# Designing a minibinder for a bacterial FR47-like protein

The target is an FR47-like protein from bacteria, possibly a single domain of it.

Target sequence: MIKTLTLDEIEKYKGEMAKIYKEVFKSDDFSANFLITRIDDSLKNNIKIVGAFENEKLIGFVYGFDFLKENWWAMQVDSQLPKGIDWYKNTFELNELAVLENYQGKGYGKKLMKCLIENLGNDKILLSTKKFNNDKIINFYHKLGFEDLVNPFEYPNGDYETSIILCFKK

Starting binder sequence: KKIEIVVRVGERVVTFNPEDLEELAEQILDFVEEYFKDGDPEEVKIIVKNKDKFSDKKLKRVLRDLEEYLRSRGYNVTFKLVKE

Structure prediction before any mutation:
């Protein structure tokens, strides 16, 4: 089952989202728990979370929130966005997409993204993903209709892998 | 091997010896909050040196998340990971 979470369901499942994040990205506990902090901080920014469920168990999710000038990621990408578009009008930033390893390759990522796209009021979606050794993920977004917006993209402080900013326009 | 994290802000240098990344994050948060009590609103560059106890990838993720957290709380910090 695929559904957009209500505010009560976000509170109920955000702990499981952190566990999924830790497993999928093989993160430390701080980074996994920071996902909960980011969700809580983004409740005021029109957060959207879509969950994938098997036997009433959360097995994957996608989430993001309004792309706003004061947001951390917005500050990282702002100077490299193409001019002539107001990127802070009706744009959604996609923060994380994760599906438990045992459920990958079964179409859950596509279903999560389609549900998100169909239920968003925003007319644009921005995300970044790593550029190198990542063709499978990049092609996944391309098949959904995302296009390269900035390629390559380098984060300003240089501590991140070379990336691509992808854009979906409704 | 015990991790040594050296944090430099201007003339101030502090060394941490955390057991794990969660303890490191707490130590850095405490240091930054104390630094900003004395009130420099300008951007502060924090140099972090890692002596190979933690993977660079995991440490960079933690520092990215800390930077995001601190900036959202009004602390104008930038972390730079260096290797010695």
């Amino acid at each position: 089952m695929i559904k957009t979470l209500t505010l009560d369901e976000i509170e109920k499942y955000k702990g499981e989202m952190a566990k999924i994040y830790k497993e999928v990205f093989k993160s430390d506990d701080f980074s996994a728990n920071f996902l909960i902090t980011r969700i809580d901080d983004s409740l005021k920014n029109n957060i959207k979370i879509v969950g994938a469920f098997e036997n009433e168990k959360l097995i994957g999710f996608v989430y993001g929130f309004d792309f706003l000038k004061e947001n951390w990621w917005a500050m990282q990408v702002d100077s490299q966005l193409p001019k002539g578009i107001d990127w802070y009008k009706n744009t959604f930033e996609l923060n994380e997409l994760a599906v438990l390893e045992n459920y990958q390759g079964k179409g859950y990522g596509k279903k999560l993204m389609k549900c998100l796209i169909e239920n968003l009021g925003n007319d644009k979606i921005l995300l970044s993903t790593k550029k190198f050794n990542n063709d499978k993920i990049i092609n996944f977004y391309h098949k959904l209709g995302f296009e390269d917006l900035v390629n390559p993209f380098e984060y300003p402080n240089g501590d991140y892998e070379t990336s691509i900013i992808l854009c979906f326009k409704k | 091997k015990k991790i040594e994290i050296v944090v430099r802000v201007g003339e101030r240098v502090v060394t941490f010896n955390p057991e794990d990344l969660e303890e490191l994050a707490e130590q850095i948060l405490d240091f930054v909050e104390e630094y900003f009590k004395d009130g420099d609103p300008e951007e502060v560059k924090i140099i972090v040196k890692n002596k190979d106890k933690f993977s660079d990838k995991k440490l960079k993720r933690v520092l990215r998340d800390l930077e995001e957290y601190l900036r959202s709380r009004g602390y104008n910090v930038t972390f730079k990971l260096v290797k010695e």

Everything said here about structures and binding comes from computed predictions, not measurements.

## The binder's second helix

Q: Round 1 changes the binder's E to S at position 67 and S to E at position 72. E67 hydrogen-bonds to target N157, and S72 grazes target D41. Is the variant a predicted improvement over the starting design?

A: No, it's a step backward, and no reliable pose emerges. A new carboxylate beside D41 may be repelled, though neither substitution is tested alone.

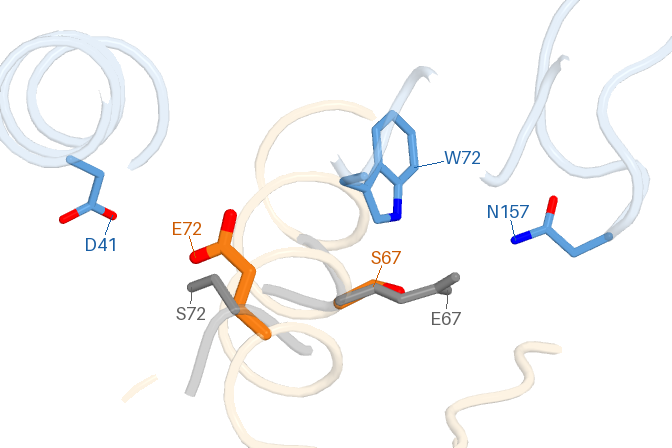
E to S at position 67 and S to E at position 72, overlaid on the earlier pose near target D41, W72 and N157, with old side chains gray, new ones orange and target residues blue. The close-ups each come from a single predicted structure, whose polar contacts are dashed; the description keeps to bonds found in a majority of the models.

Q: Round 2 changes Y to K at position 69 and L to K at position 81. Y69 packs against target F34 and T37, while L81 skims target D159. Is this harmful or helpful?

A: Very harmful, apparently: the model cannot place the binder with confidence. Trading an aromatic ring for a charge probably suits the greasy surface of F34 poorly.

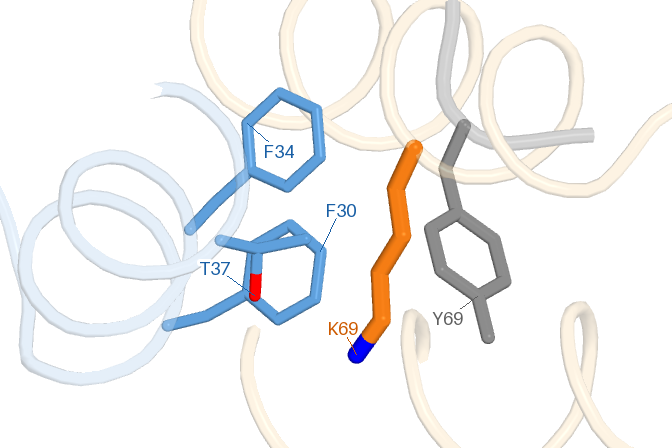
Y to K at position 69, with target F30, F34 and T37.

## Around the target's D28 to R38

Q: Round 3 changes E to N at position 22 and D to N at position 65. E22 lies near the like-charged target D29. D65 hydrogen-bonds to target S31, rests on F34 and forms a salt bridge with R38. Would one anticipate a drop in predicted binding?

A: No, better binding is predicted, and this becomes the running best. N22 hydrogen-bonds to the side chain and backbone of D29. N65 keeps the S31 and F34 contacts and now hydrogen-bonds to R38. Shedding negative charge near the target's acidic D28 and D29 plausibly helps.

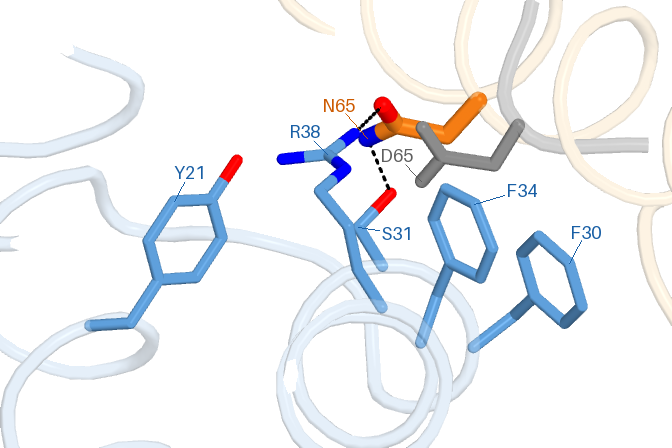
D to N at position 65, with target Y21, F30, S31, F34 and R38.

Q: Round 4 changes V to L at position 62, R to K at position 64 and V to I at position 82. V62 touches target D28, R64 lies against target W72 and Y160, and V82 has no steady contact. Is this an improvement over the running best?

A: Yes, a predicted improvement, and all three carry forward. L62 also reaches target F30, while K64 adds packing and a hydrogen bond with target Y155. Fuller contact with these aromatic rings may explain the gain.

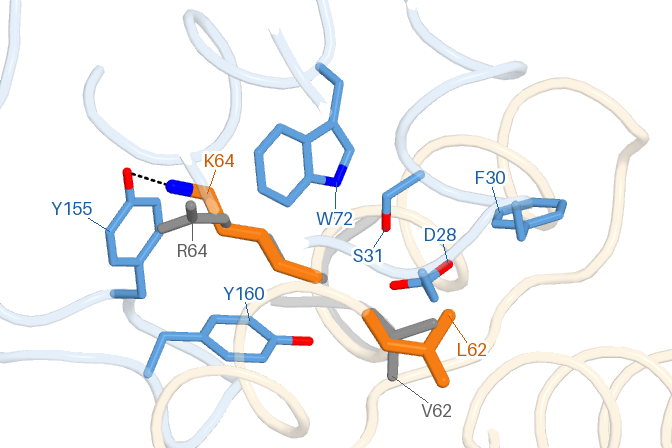
R to K at position 64 and V to L at position 62, with target D28, F30, W72, Y155 and Y160.

Q: Round 5 changes K to D at position 45, R to H at position 61 and E to M at position 67. K45 has no lasting contact. R61 hydrogen-bonds to target Y21 and leans on F25, while E67 now touches and hydrogen-bonds to target Y160. Harmful or helpful?

A: Harmful, apparently, in the prediction. H61 keeps the Y21 bond but trades F25 for S27, M67 shifts to target D159, and D45 stays clear. Binder K64 loses its W72 packing and Y155 bond, which may contribute, but no single substitution can be blamed.

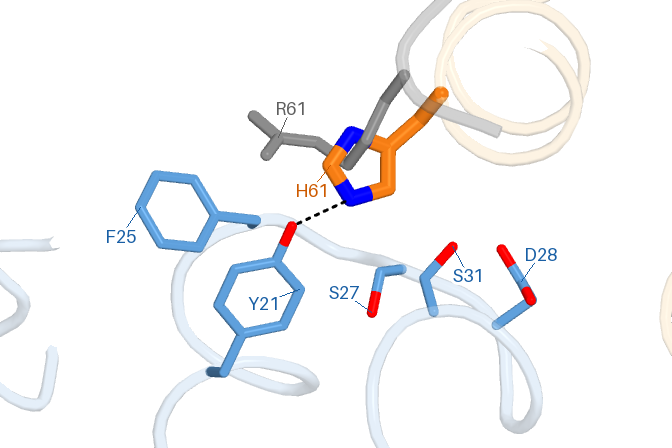
R to H at position 61, with target Y21, F25 and S27.

Q: Round 6 changes L to K at position 62 and L to F at position 66. Both leucines rest on target F30, and L62 also meets D28. Is the variant expected to bind less well than the running best?

A: Yes, much weaker binding is predicted, with no trustworthy pose. The lysine may bury a charge against F30, or the rigid phenylalanine may crowd it.

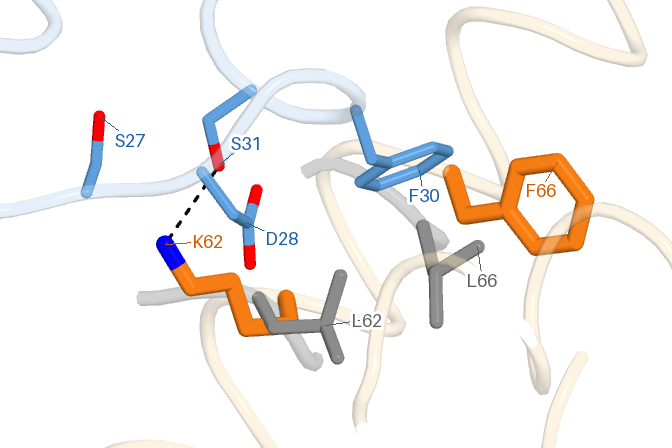
L to K at position 62 and L to F at position 66, with target D28 and F30.

Q: Round 7 changes N to D at position 22, K to R at position 45 and Y to F at position 69. N22 hydrogen-bonds to target D29, K45 has no steady partner, and Y69 now lies against target F30 and F34. Is this an improvement?

A: No, it's predicted to be on par, so the running best stays. F69 keeps both ring contacts, and R45 finds no partner. D22 retains the backbone bond to D29 but sits near the negative charges of D28 and D29, a cost that is either small or offset.

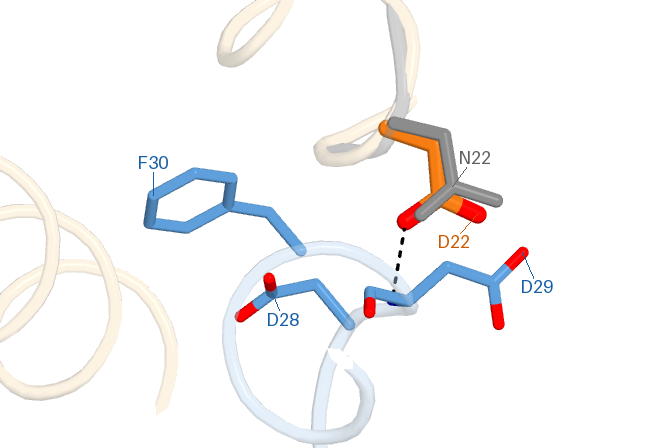
N to D at position 22, with target D28, D29 and F30.

Q: Round 8 changes L to V at position 62 and L to M at position 66, where both leucines cover target F30 and L62 touches D28. Harmful or helpful?

A: Neither, apparently, in the model, and the leucines stay. V62 and M66 preserve those contacts, suggesting that this patch accepts various nonpolar, non-aromatic side chains.

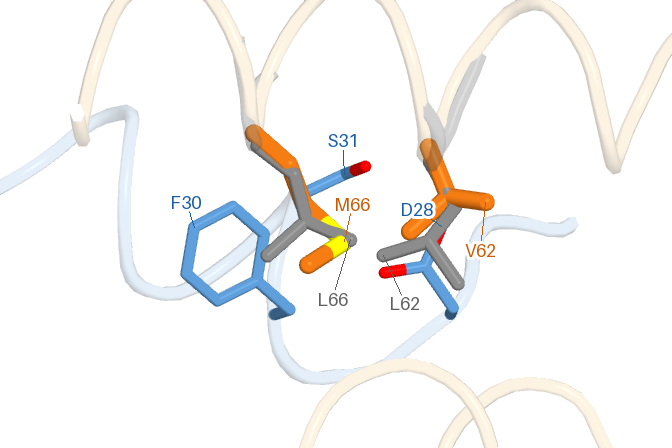
L to V at position 62 and L to M at position 66, with target D28 and F30.

## The target's aromatic side chains

Q: Round 9 changes A to D at position 25 and K to I at position 64. A25 sits against target F30. K64 lies among target W72, Y155 and Y160, hydrogen-bonding to Y155. Would one anticipate a drop in predicted binding?

A: Yes, far weaker binding is predicted, and the pose becomes uncertain. Aspartate puts a charge against F30, while branched isoleucine lacks the reach and positive tip that suit aromatic rings. Either could be responsible.

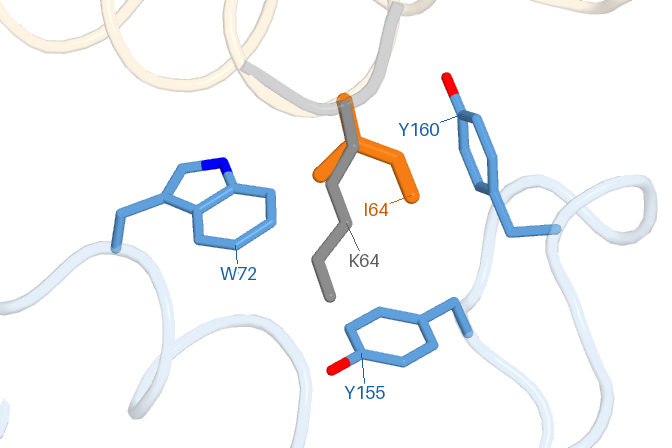
K to I at position 64, with target W72, Y155 and Y160.

Q: Round 10 changes only R to M at position 61, where arginine hydrogen-bonds to target Y21 and rests on F25. Is this an improvement?

A: No, it's on par in the prediction, and R61 stays. M61 touches target S27 instead, so the arginine's contacts appear dispensable.

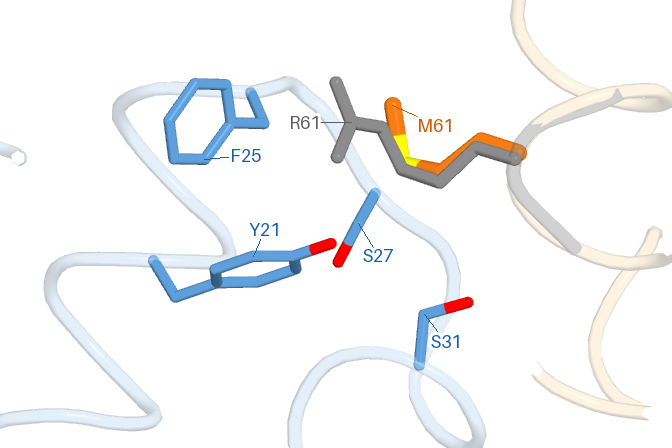
R to M at position 61, with target Y21, F25 and S27.

Q: Round 11 changes only R to W at position 71, where arginine just brushes target W72. Harmful or helpful?

A: Helpful, apparently, and the computed gain makes this the running best. Binder W71 packs against target E70, N71, W72 and M75. Its broad ring probably covers surface that arginine left open. The gain comes even though binder K64 loses its hydrogen bond to Y155.

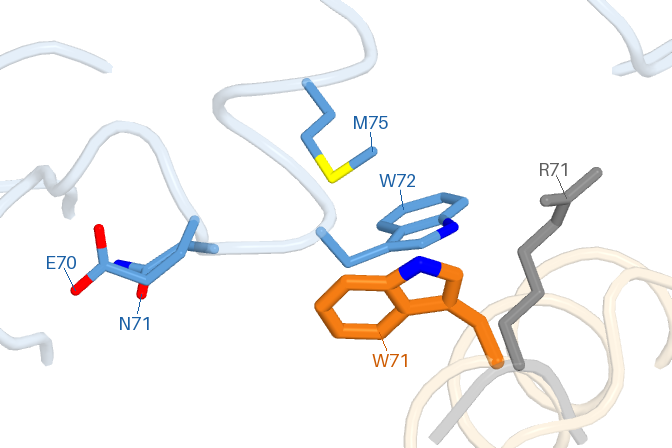
R to W at position 71, with target E70, N71, W72 and M75.

## Facing the target's S31, F34 and R38

Q: Round 12 changes N to Q at position 65 and K to Y at position 80. N65 hydrogen-bonds to target S31 and R38 and rests on F34, while K80 grazes target D159. Is the variant expected to bind less well than the running best?

A: Yes, weaker binding is predicted. Q65 keeps R38 and F34 but loses S31, and Y80 only skims target N157 and D159. Despite new backbone bonds to that loop, binder L62 leaves D28 and F30. The longer amide may nudge the helix out of place.

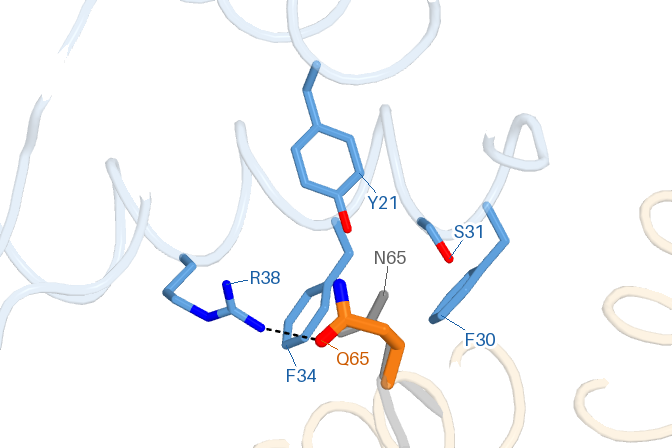
N to Q at position 65, with target S31, F34 and R38.

Q: Round 13 changes only N to P at position 65, the asparagine that links target S31 and R38. Is this an improvement?

A: No, it's a large predicted step backward. P65 touches S31 and F34 but makes neither hydrogen bond. Proline also lacks the backbone NH a helix needs, so distortion probably adds to the loss.

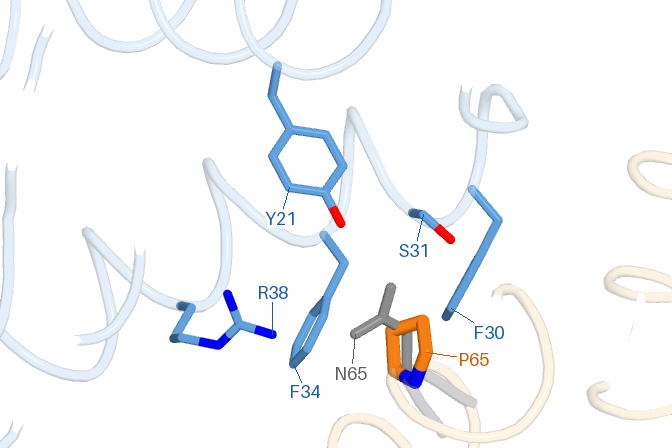
N to P at position 65, with target S31, F34 and R38.

Q: Round 14 changes E to D at position 68 and S to R at position 72. E68 packs against target F34 and W72 and forms a salt bridge with R38. Binder S72 is barely in reach of target D41. Harmful or helpful?

A: Neither, apparently, by prediction, so neither is kept. The shorter D68 retains its packing but loses the salt bridge. R72 touches F34 and pairs with D41, while binder R73 loses its own bridge to D41. Gains and losses may cancel.

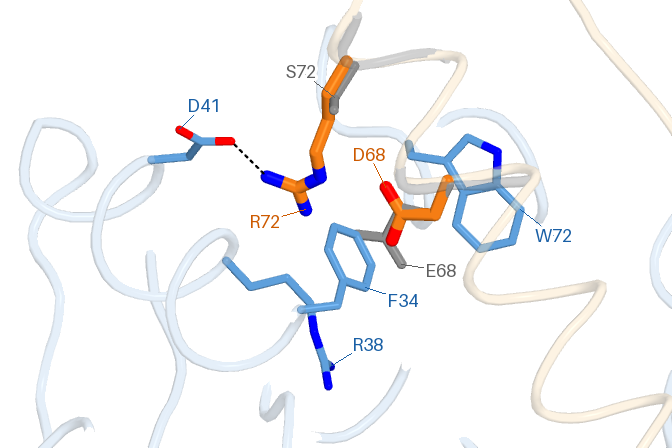
E to D at position 68 and S to R at position 72, with target F34, R38, D41 and W72.

Q: Round 15 changes E to A at position 67 and Y to F at position 69. E67 touches target W72 and Y160, hydrogen-bonding to Y160. Y69 lies against target F30, F34 and T37. Is the variant expected to bind less well than the running best?

A: No, better binding is predicted, and both substitutions carry forward. A67 scarcely meets W72 and Y160, F69 keeps F30 and F34, and binder F79 gains a backbone hydrogen bond with target N157. A small side chain at 67 may let that loop approach, although the serine variant in round 1 shows that smallness is no guarantee. Neither substitution is isolated.

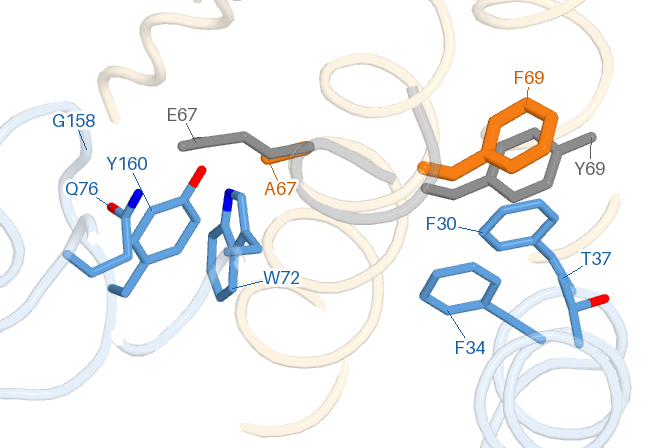
Y to F at position 69 and E to A at position 67, with target F30, F34, W72 and Y160.

Q: Round 16 changes D to K at position 56 and F to I at position 69. D56 brushes target E161, and F69 contacts target F30 and F34. Is this an improvement?

A: No, it's a large step backward in the prediction. K56 has no steady contact, and I69 keeps F34 but loses F30. Together with round 2, this suggests that position 69 needs an aromatic ring, though both rounds include another substitution.

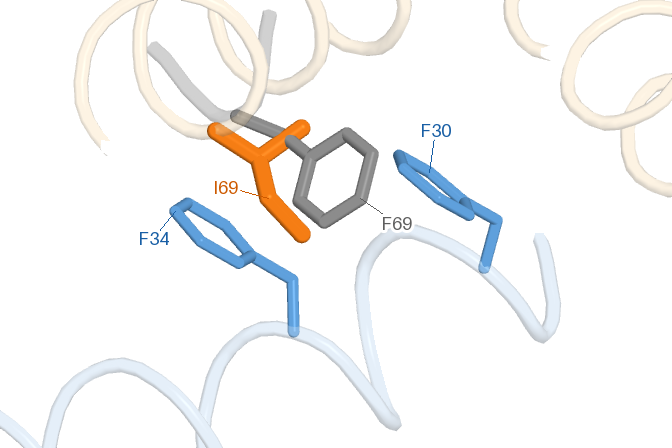
F to I at position 69, with target F30 and F34.

## What the target wants

The best design comes from round 15 and combines the substitutions of rounds 3, 4, 11 and 15. It has a confidently modelled interface and is predicted to bind far better than the start.

Final binder sequence: KKIEIVVRVGERVVTFNPEDLNELAEQILDFVEEYFKDGDPEEVKIIVKNKDKFSDKKLKRLLKNLAEFLWSRGYNVTFKLIKE

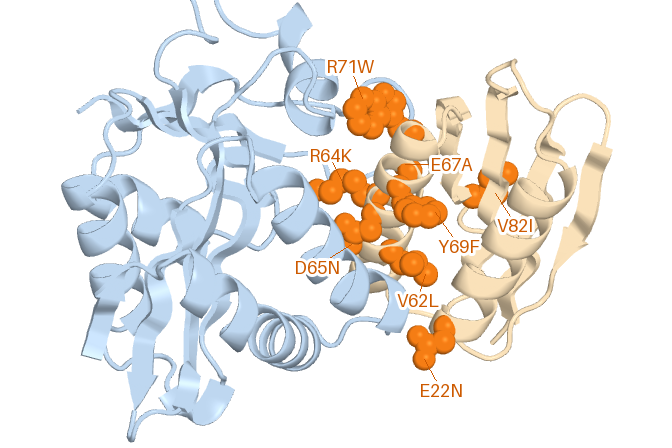
The whole final complex, with the target pale blue, the binder pale orange and side chains that differ from the start as orange spheres.

The predictions favor a nonpolar face over target F30 and F34: alanine at binder position 25, aliphatic side chains at 62 and 66, and an aromatic ring at 69. They favor tryptophan at 71 against target W72 and M75, the only gain traced to a single substitution, and a long, positive side chain at 64 among target W72, Y155 and Y160.

Among polar contacts, they favor asparagine at 65, bonding to target S31 and R38, and asparagine at 22 beside target D29, although a variant with aspartate at 22 holds level. Binder E68 pairs with R38, and position 61 tolerates methionine. Alanine at 67 accompanies backbone bonding between the binder's strand at 79 to 81 and the target's N157 to D159 loop.

The clearest thing to avoid is proline at 65. Judging from combined substitutions, the predictions also disfavor charges against target F30 and F34, isoleucine at 64 or 69, glutamine at 65, and an acid facing target D41.